Researcher: The target is the DUF4325 domain-containing protein from Acidihalobacter ferrooxydans.

Target sequence: MKAGPLLRVSIMTTSSKTVFVSIKDLTEKFSTRAMGALVREKLLLDLSRHDKVVLDMGDIQMSPSFADECFGFLIVDLGLDTIRHRLSFVGADRQAKILLQHVMLRRSSNRSYAA

Starting binder sequence: SLSQRLKKTFHRLQGIEQLAFRLKGEGAAVEEIEKILARIEELFGEVVEALQKLDEGPDADIEKIAQKLEQKAQALAVKVNRIAREHAKREAAQ

In silico complex, binder last:
């Protein structure tokens, strides 16, 4: 009885493991769900290409609806543990940090499977 | 500002990382490059931590941390550039 060796396809990595992204480069407006959804899609693309994303908030103020659509639904898509390990925020003032924690934690408790 | 210094160091580390990936893909000093890439990931974490500490308010120790991170990034740049020069010489000799 023969167990052959596992054949592995070598994958050469040509992209950075960590990327630095400014939210101001993703949108000029931080007030609507529509803008939040567009930014979320851009962040999902960056997260698909890189192991870690560092997001610079640039001291912007965002509406609760923008924050929920952008970051709350990132938790729905990927889970809190994934986001905690792979997405870091810098340049967020106290109010922005509170809002981010609120929308992400609320959505993590609501992420559970449909059953 | 200290925030701008730290971000500049982050972007410098990204440039070093990109060159290191290219050299690794071309087969240059692969084992040494892998150690450099691991070190760069550690330094990314240290830069992010320093930036997050600045978000919490002024801290005199952050300037010293930023200076050390700049020195560490410079040391890695020197190593990668040496590997690049040696690789270019080997390619030209063929």
């Amino acid at each position: 009885m023969k167990a052959g060796p596992l054949l592995r396809v070598s994958i050469m990595t040509t992209s950075s493991k960590t990327v630095f992204v400014s939210i101001k480069d993703l949108t000029e407006k931080f007030s609507t769900r529509a803008m939040g959804a567009l930014v979320r899609e851009k962040l999902l693309l960056d997260l698909s290409r890189h192991d870690k994303v560092v997001l610079d908030m640039g001291d912007i103020q965002m509406s609760p609806s923008f924050a929920d659509e952008c970051f709350g639904f990132l938790i729905v898509d990927l889970g809190l543990d994934t986001i905690r390990h792979r997405l870091s925020f810098v340049g967020a003032d106290r109010q922005a940090k509170i809002l981010l924690q609120h929308v992400m934690l609320r959505r993590s408790s609501n992420r559970s499977y449909a059953a | 500002s200290l925030s701008q210094r730290l971000k500049k160091t982050f972007h410098r580390l990204q440039g070093i990382e990109q060159l290191a990936f290219r050299l690794k893909g071309e087969g240059a000093a692969v084992e040494e490059i892998e150690k450099i890439l691991a070190r760069i990931e550690e330094l990314f974490g240290e830069v992010v931590e320093a930036l997050q500490k600045l978000d919490e308010g002024p801290d005199a120790d952050i300037e010293k941390i930023a200076q050390k991170l700049e020195q560490k990034a410079q040391a890695l740049a020197v190593k990668v550039n040496r590997i690049a020069r040696e690789h270019a010489k080997r390619e030209a000799a063929q």

Modeller: All structures and binding effects here are computed rather than measured, so they may be mistaken.

Researcher: What does K7R/F44I do to the starting binder?

Modeller: It is predicted to bind worse, so the starting design remains the template. In helix 1, arginine keeps the salt bridge to target D56 but loses lysine's contact with target F20. In helix 2, isoleucine rests against target T18, as phenylalanine does. The lost F20 contact may matter, but the effects of the two mutations cannot be separated.

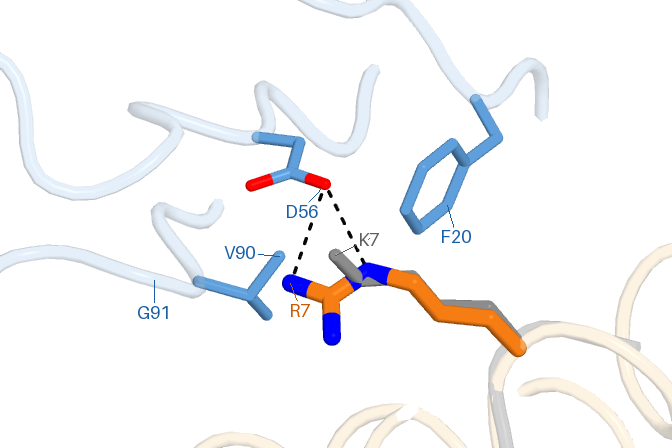
K7R is shown near target F20, D56, V90 and G91, with the old side chain gray, the new one orange and target residues blue. Here and below, any dashes link polar atoms that lie close in one sampled model; the text goes by what most predictions agree on, which may be fewer bonds.

Researcher: What about D55R, in helix 2?

Modeller: It ranks far worse and is dropped. The aspartate sits against target G91 and hydrogen-bonds to its backbone. With arginine, the binder cannot be placed reliably, so its new contacts are unknown. A long, positive side chain may be a poor fit for this loop.

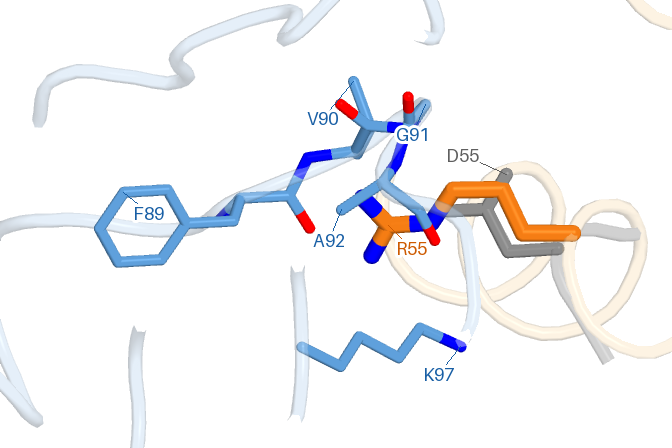
D55R is overlaid on the earlier design's pose, beside target F89, V90, G91, A92 and K97.

Researcher: And F21L, in helix 1?

Modeller: This candidate outperforms the template in silico and replaces it. Phenylalanine lies against target S15, whereas leucine only grazes M12, T14 and S16. Binder F10 also loses contact with target V54. These contacts don't explain the gain, though a smaller side chain may be easier for this largely polar loop to accommodate.

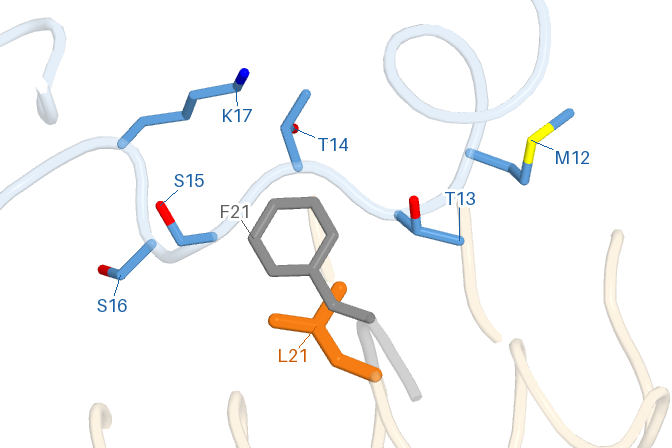
F21L is shown with target residues M12 through K17.

Researcher: How does D55E fare?

Modeller: It is expected to reduce affinity sharply, and the template stays. Glutamate keeps the hydrogen bond to target G91, adds contact with V90, and forms a salt bridge with K97 in place of a backbone hydrogen bond. Elsewhere, binder F10 regains target V54, but binder E17 loses its hydrogen bond to target S16. Since arginine also fares poorly, the site may need aspartate's short reach.

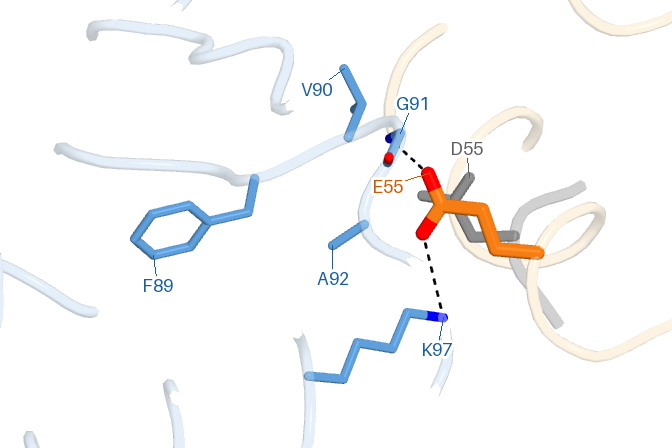
D55E appears beside target F89, V90, G91, A92 and K97.

Researcher: What happens with F44K?

Modeller: It is predicted to bind far better and becomes the template. Lysine keeps phenylalanine's contact with target T18 and adds a hydrogen bond to that residue's backbone. In helix 1, binder F10 gains contact with target V19, and binder Q14 hydrogen-bonds to the backbone of target F20. Lysine probably suits this strand because its carbon chain can lie along the threonine while its amino group reaches a backbone carbonyl.

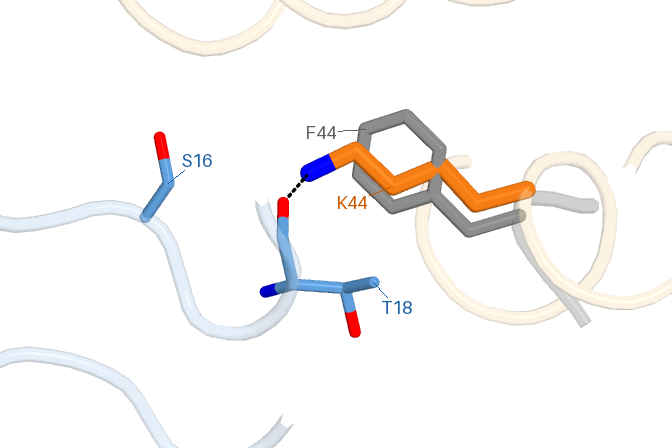
F44K is drawn with target S16 and T18.

Researcher: What is the effect of L51Q, in helix 2?

Modeller: It underperforms in silico and is set aside. Both side chains touch target V90, but a polar amide is probably a poorer partner for valine than leucine is. Binder Q14 also loses its hydrogen bond to target F20.

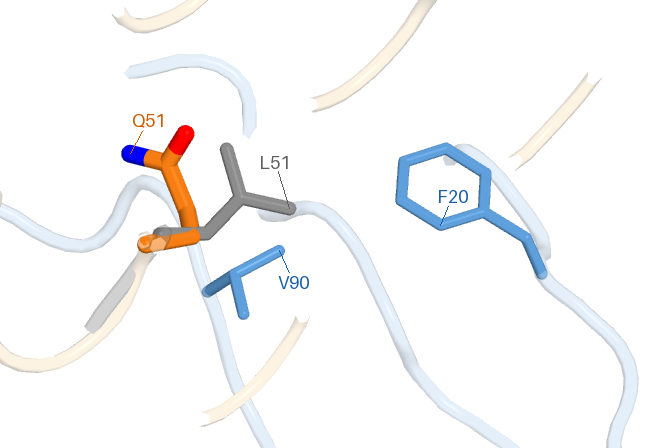
L51Q is shown near target F20 and V90.

Researcher: How about K7Y?

Modeller: That is predicted to impair binding severely, so lysine stays. Tyrosine still meets target F20 and D56, but a neutral hydrogen bond replaces the salt bridge to D56. Binder F10 loses target T18, and binder Q14 loses its bond to F20. The missing charge may be costly, and the ring may also shift helix 1.

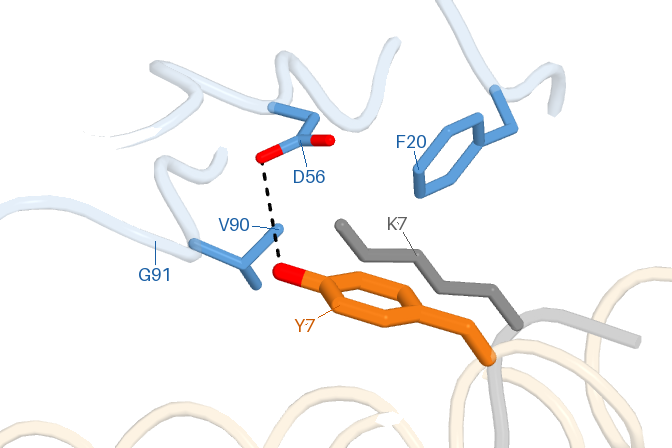
K7Y appears with target F20, D56, V90 and G91.

Researcher: What does E17K do, further along helix 1?

Modeller: It ranks far worse and is not kept. The glutamate nestles against target S16 and hydrogen-bonds to it, while the lysine variant has no trustworthy pose. Reversing the charge may remove a useful acceptor and bring repulsion from the target's own K17.

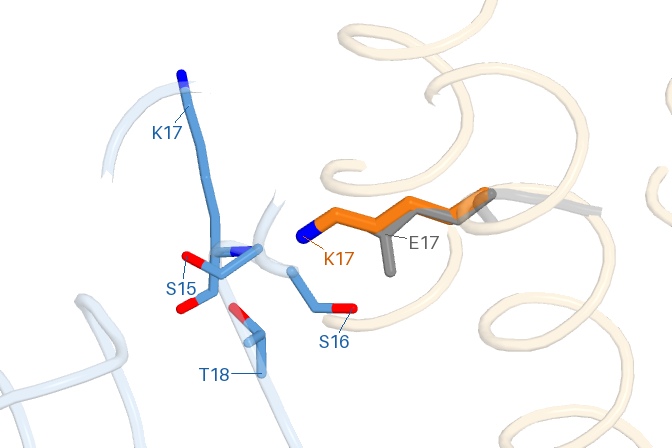
E17K is superimposed on the earlier design's pose, with target S15, S16, K17 and T18.

Researcher: And K44Y?

Modeller: Binding is predicted to be worse, and the template keeps K44. Tyrosine touches target T18 without bonding to its backbone. Binder F10 trades target T18 and V19 for V54, and binder Q14 loses its bond to target F20. As with phenylalanine, a ring seems to supply contact without lysine's polar anchor.

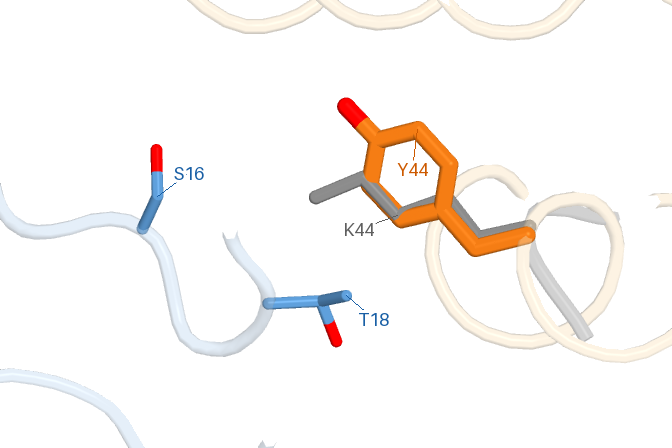
K44Y is shown beside target S16 and T18.

Researcher: How does L51V compare?

Modeller: It underperforms the template by a wide margin in silico, so leucine remains. Valine still touches target V90, and the contacts alone don't explain the drop. Together with glutamine's result, this suggests that reach matters as well as hydrophobicity. Valine is also less favorable in a helix.

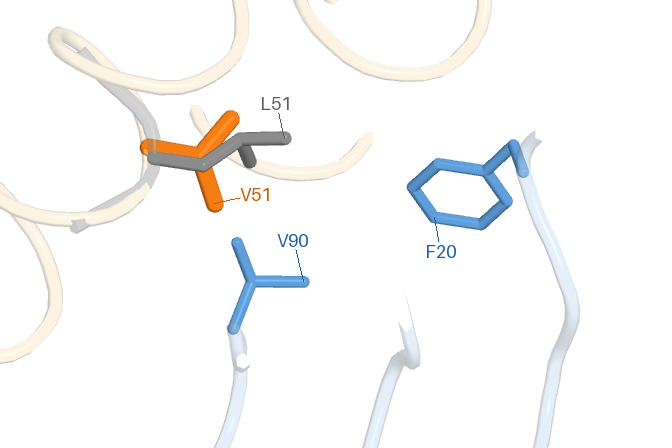
L51V is drawn near target F20 and V90.

Researcher: What about L51Q/D61E?

Modeller: The pair ranks worse, as L51Q does alone, and is discarded. Glutamine again touches target V90 and binder Q14 again loses its bond to target F20, though binder F10 gains V54. Binder position 61, in helix 3, has no lasting target contact with either acid, so the loss probably comes from L51Q.

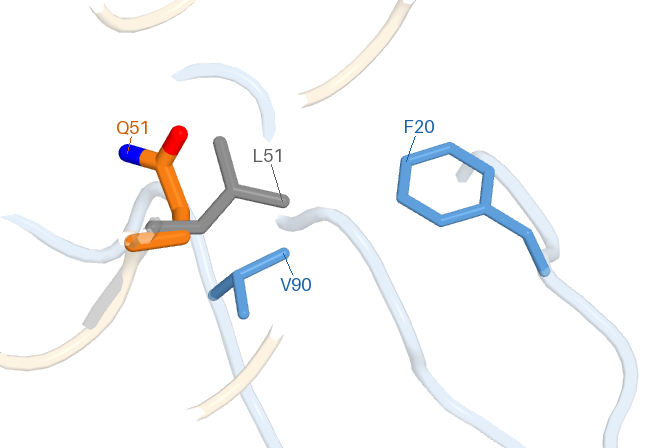
The L51Q mutation of this pair appears with target F20 and V90.

Researcher: What comes of Q52Y, in helix 2?

Modeller: It is expected to reduce affinity greatly, leaving the template unchanged. Glutamine hydrogen-bonds to the backbone of target F89. Tyrosine gives that up, bonding to S88 and leaning on V90 instead. The backbone bond appears to be worth more, perhaps because a flexible amide fits this strand better than a rigid ring.

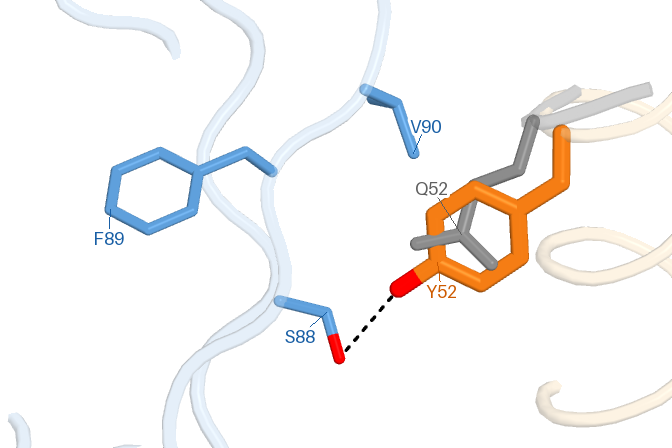
Q52Y is shown with target S88, F89 and V90.

Researcher: And E41S, earlier in that helix?

Modeller: This candidate is predicted to bind far worse and is dropped. Glutamate lies along target K17 and hydrogen-bonds to T18, while serine only brushes K17. Binder Q14's bond to target F20 disappears too. Serine is probably too short, and it removes a negative charge beside a target lysine.

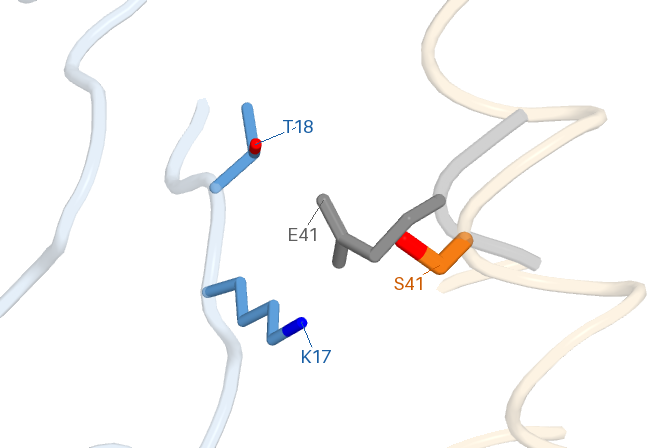
E41S appears beside target K17 and T18.

Researcher: How does the binder's E56S mutation do?

Modeller: It ranks about the same, so the template stands. Both side chains make only glancing contact with target K97, and binder F10 picks up target V54. This helix 2 position seems to contribute little.

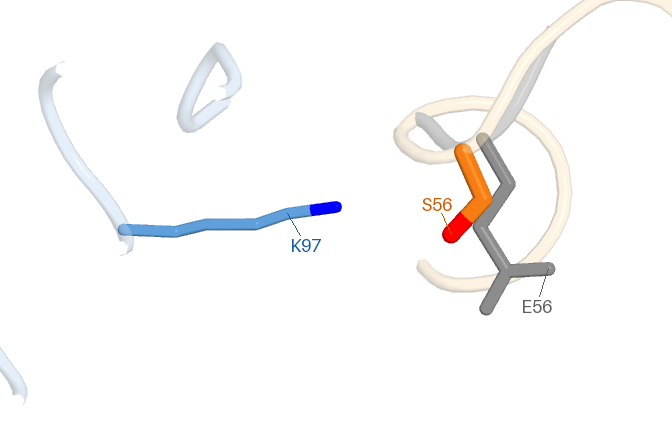
E56S is drawn with target K97.

Researcher: What does Q14D/E17D do, in helix 1?

Modeller: It is predicted to improve binding and becomes the template. Binder position 14 exchanges its hydrogen bond to the target F20 backbone for one to S16. Binder position 17 keeps its hydrogen bond to S16 but no longer rests against it. Short carboxylates may suit this serine, with target K17 nearby, though neither mutation can take the credit alone.

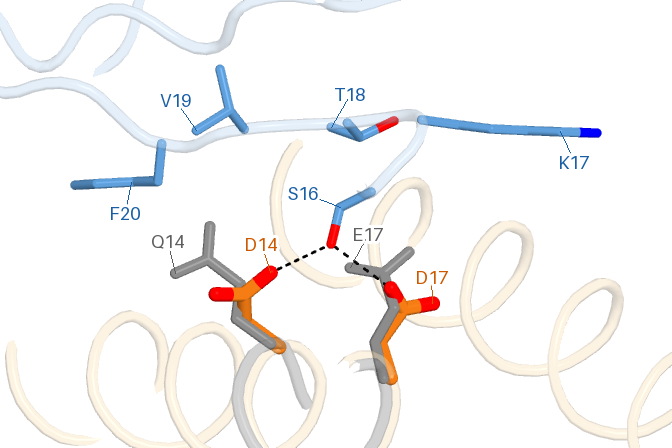
Q14D and E17D are shown with target S16, K17, T18, V19 and F20.

Researcher: And K7R/F10L?

Modeller: It ranks far worse and is not carried forward. Arginine keeps the salt bridge to target D56 and lies against it, but again loses F20. Binder F10 spans target T18, V19 and F20, whereas leucine reaches only F20. Binder L21 gains contact with target S16, and binder E41 bonds to the T18 backbone. Thinner coverage around F20 may outweigh those gains, though the cost cannot be assigned to either mutation.

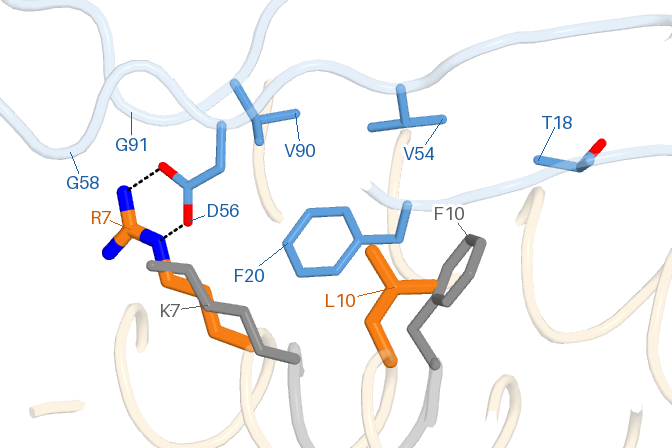
K7R and F10L appear with target T18, F20, V54, D56, G58, V90 and G91.

Researcher: Which design is best overall?

Modeller: The one carrying Q14D/E17D/F21L/F44K. It is predicted to bind far better than the start, with a confidently modelled interface.

Final sequence: SLSQRLKKTFHRLDGIDQLALRLKGEGAAVEEIEKILARIEELKGEVVEALQKLDEGPDADIEKIAQKLEQKAQALAVKVNRIAREHAKREAAQ

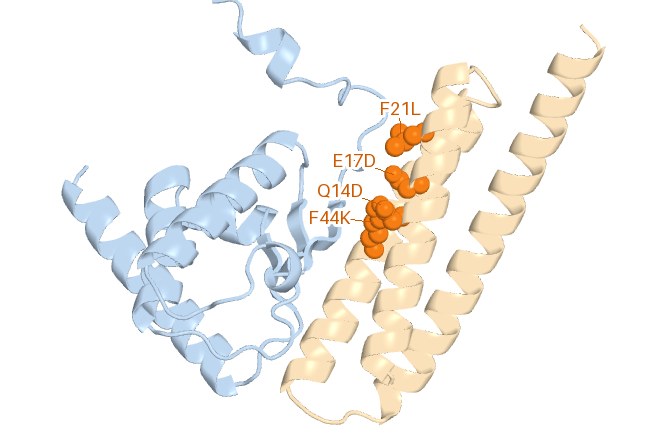
The whole final complex shows the target in pale blue, the binder in pale orange and the side chains that differ from the start as orange spheres.

Researcher: What does this target want from a binder?

Modeller: The predictions favor close contact and hydrogen bonds along its strands and neighboring loops. In binder helix 1, K7 pairs with target D56 and joins F10 and H11 around target F20, with the F10 ring also covering T18 and V19. Binder D14, D17 and Q18 hydrogen-bond to target S16, and leucine is preferred to phenylalanine at binder position 21. H11 and Q18 are untested.

In helix 2, the predictions favor glutamate at 41 beside target K17 and T18, and lysine at 44 for the T18 backbone. Binder V48, also untested, and L51 give hydrophobic contact with target V54 and V90, respectively. Glutamine at 52 and aspartate at 55 reach the backbones of target F89 and G91. Binder positions 56 and 61 appear to matter little.

The predictions disfavor aromatic rings at binder positions 7, 44 and 52, a positive charge at 17, a short side chain at 41, a polar or shorter one at 51, and a longer one at 55. Extra contacts, even a new salt bridge, do not by themselves make a design rank better.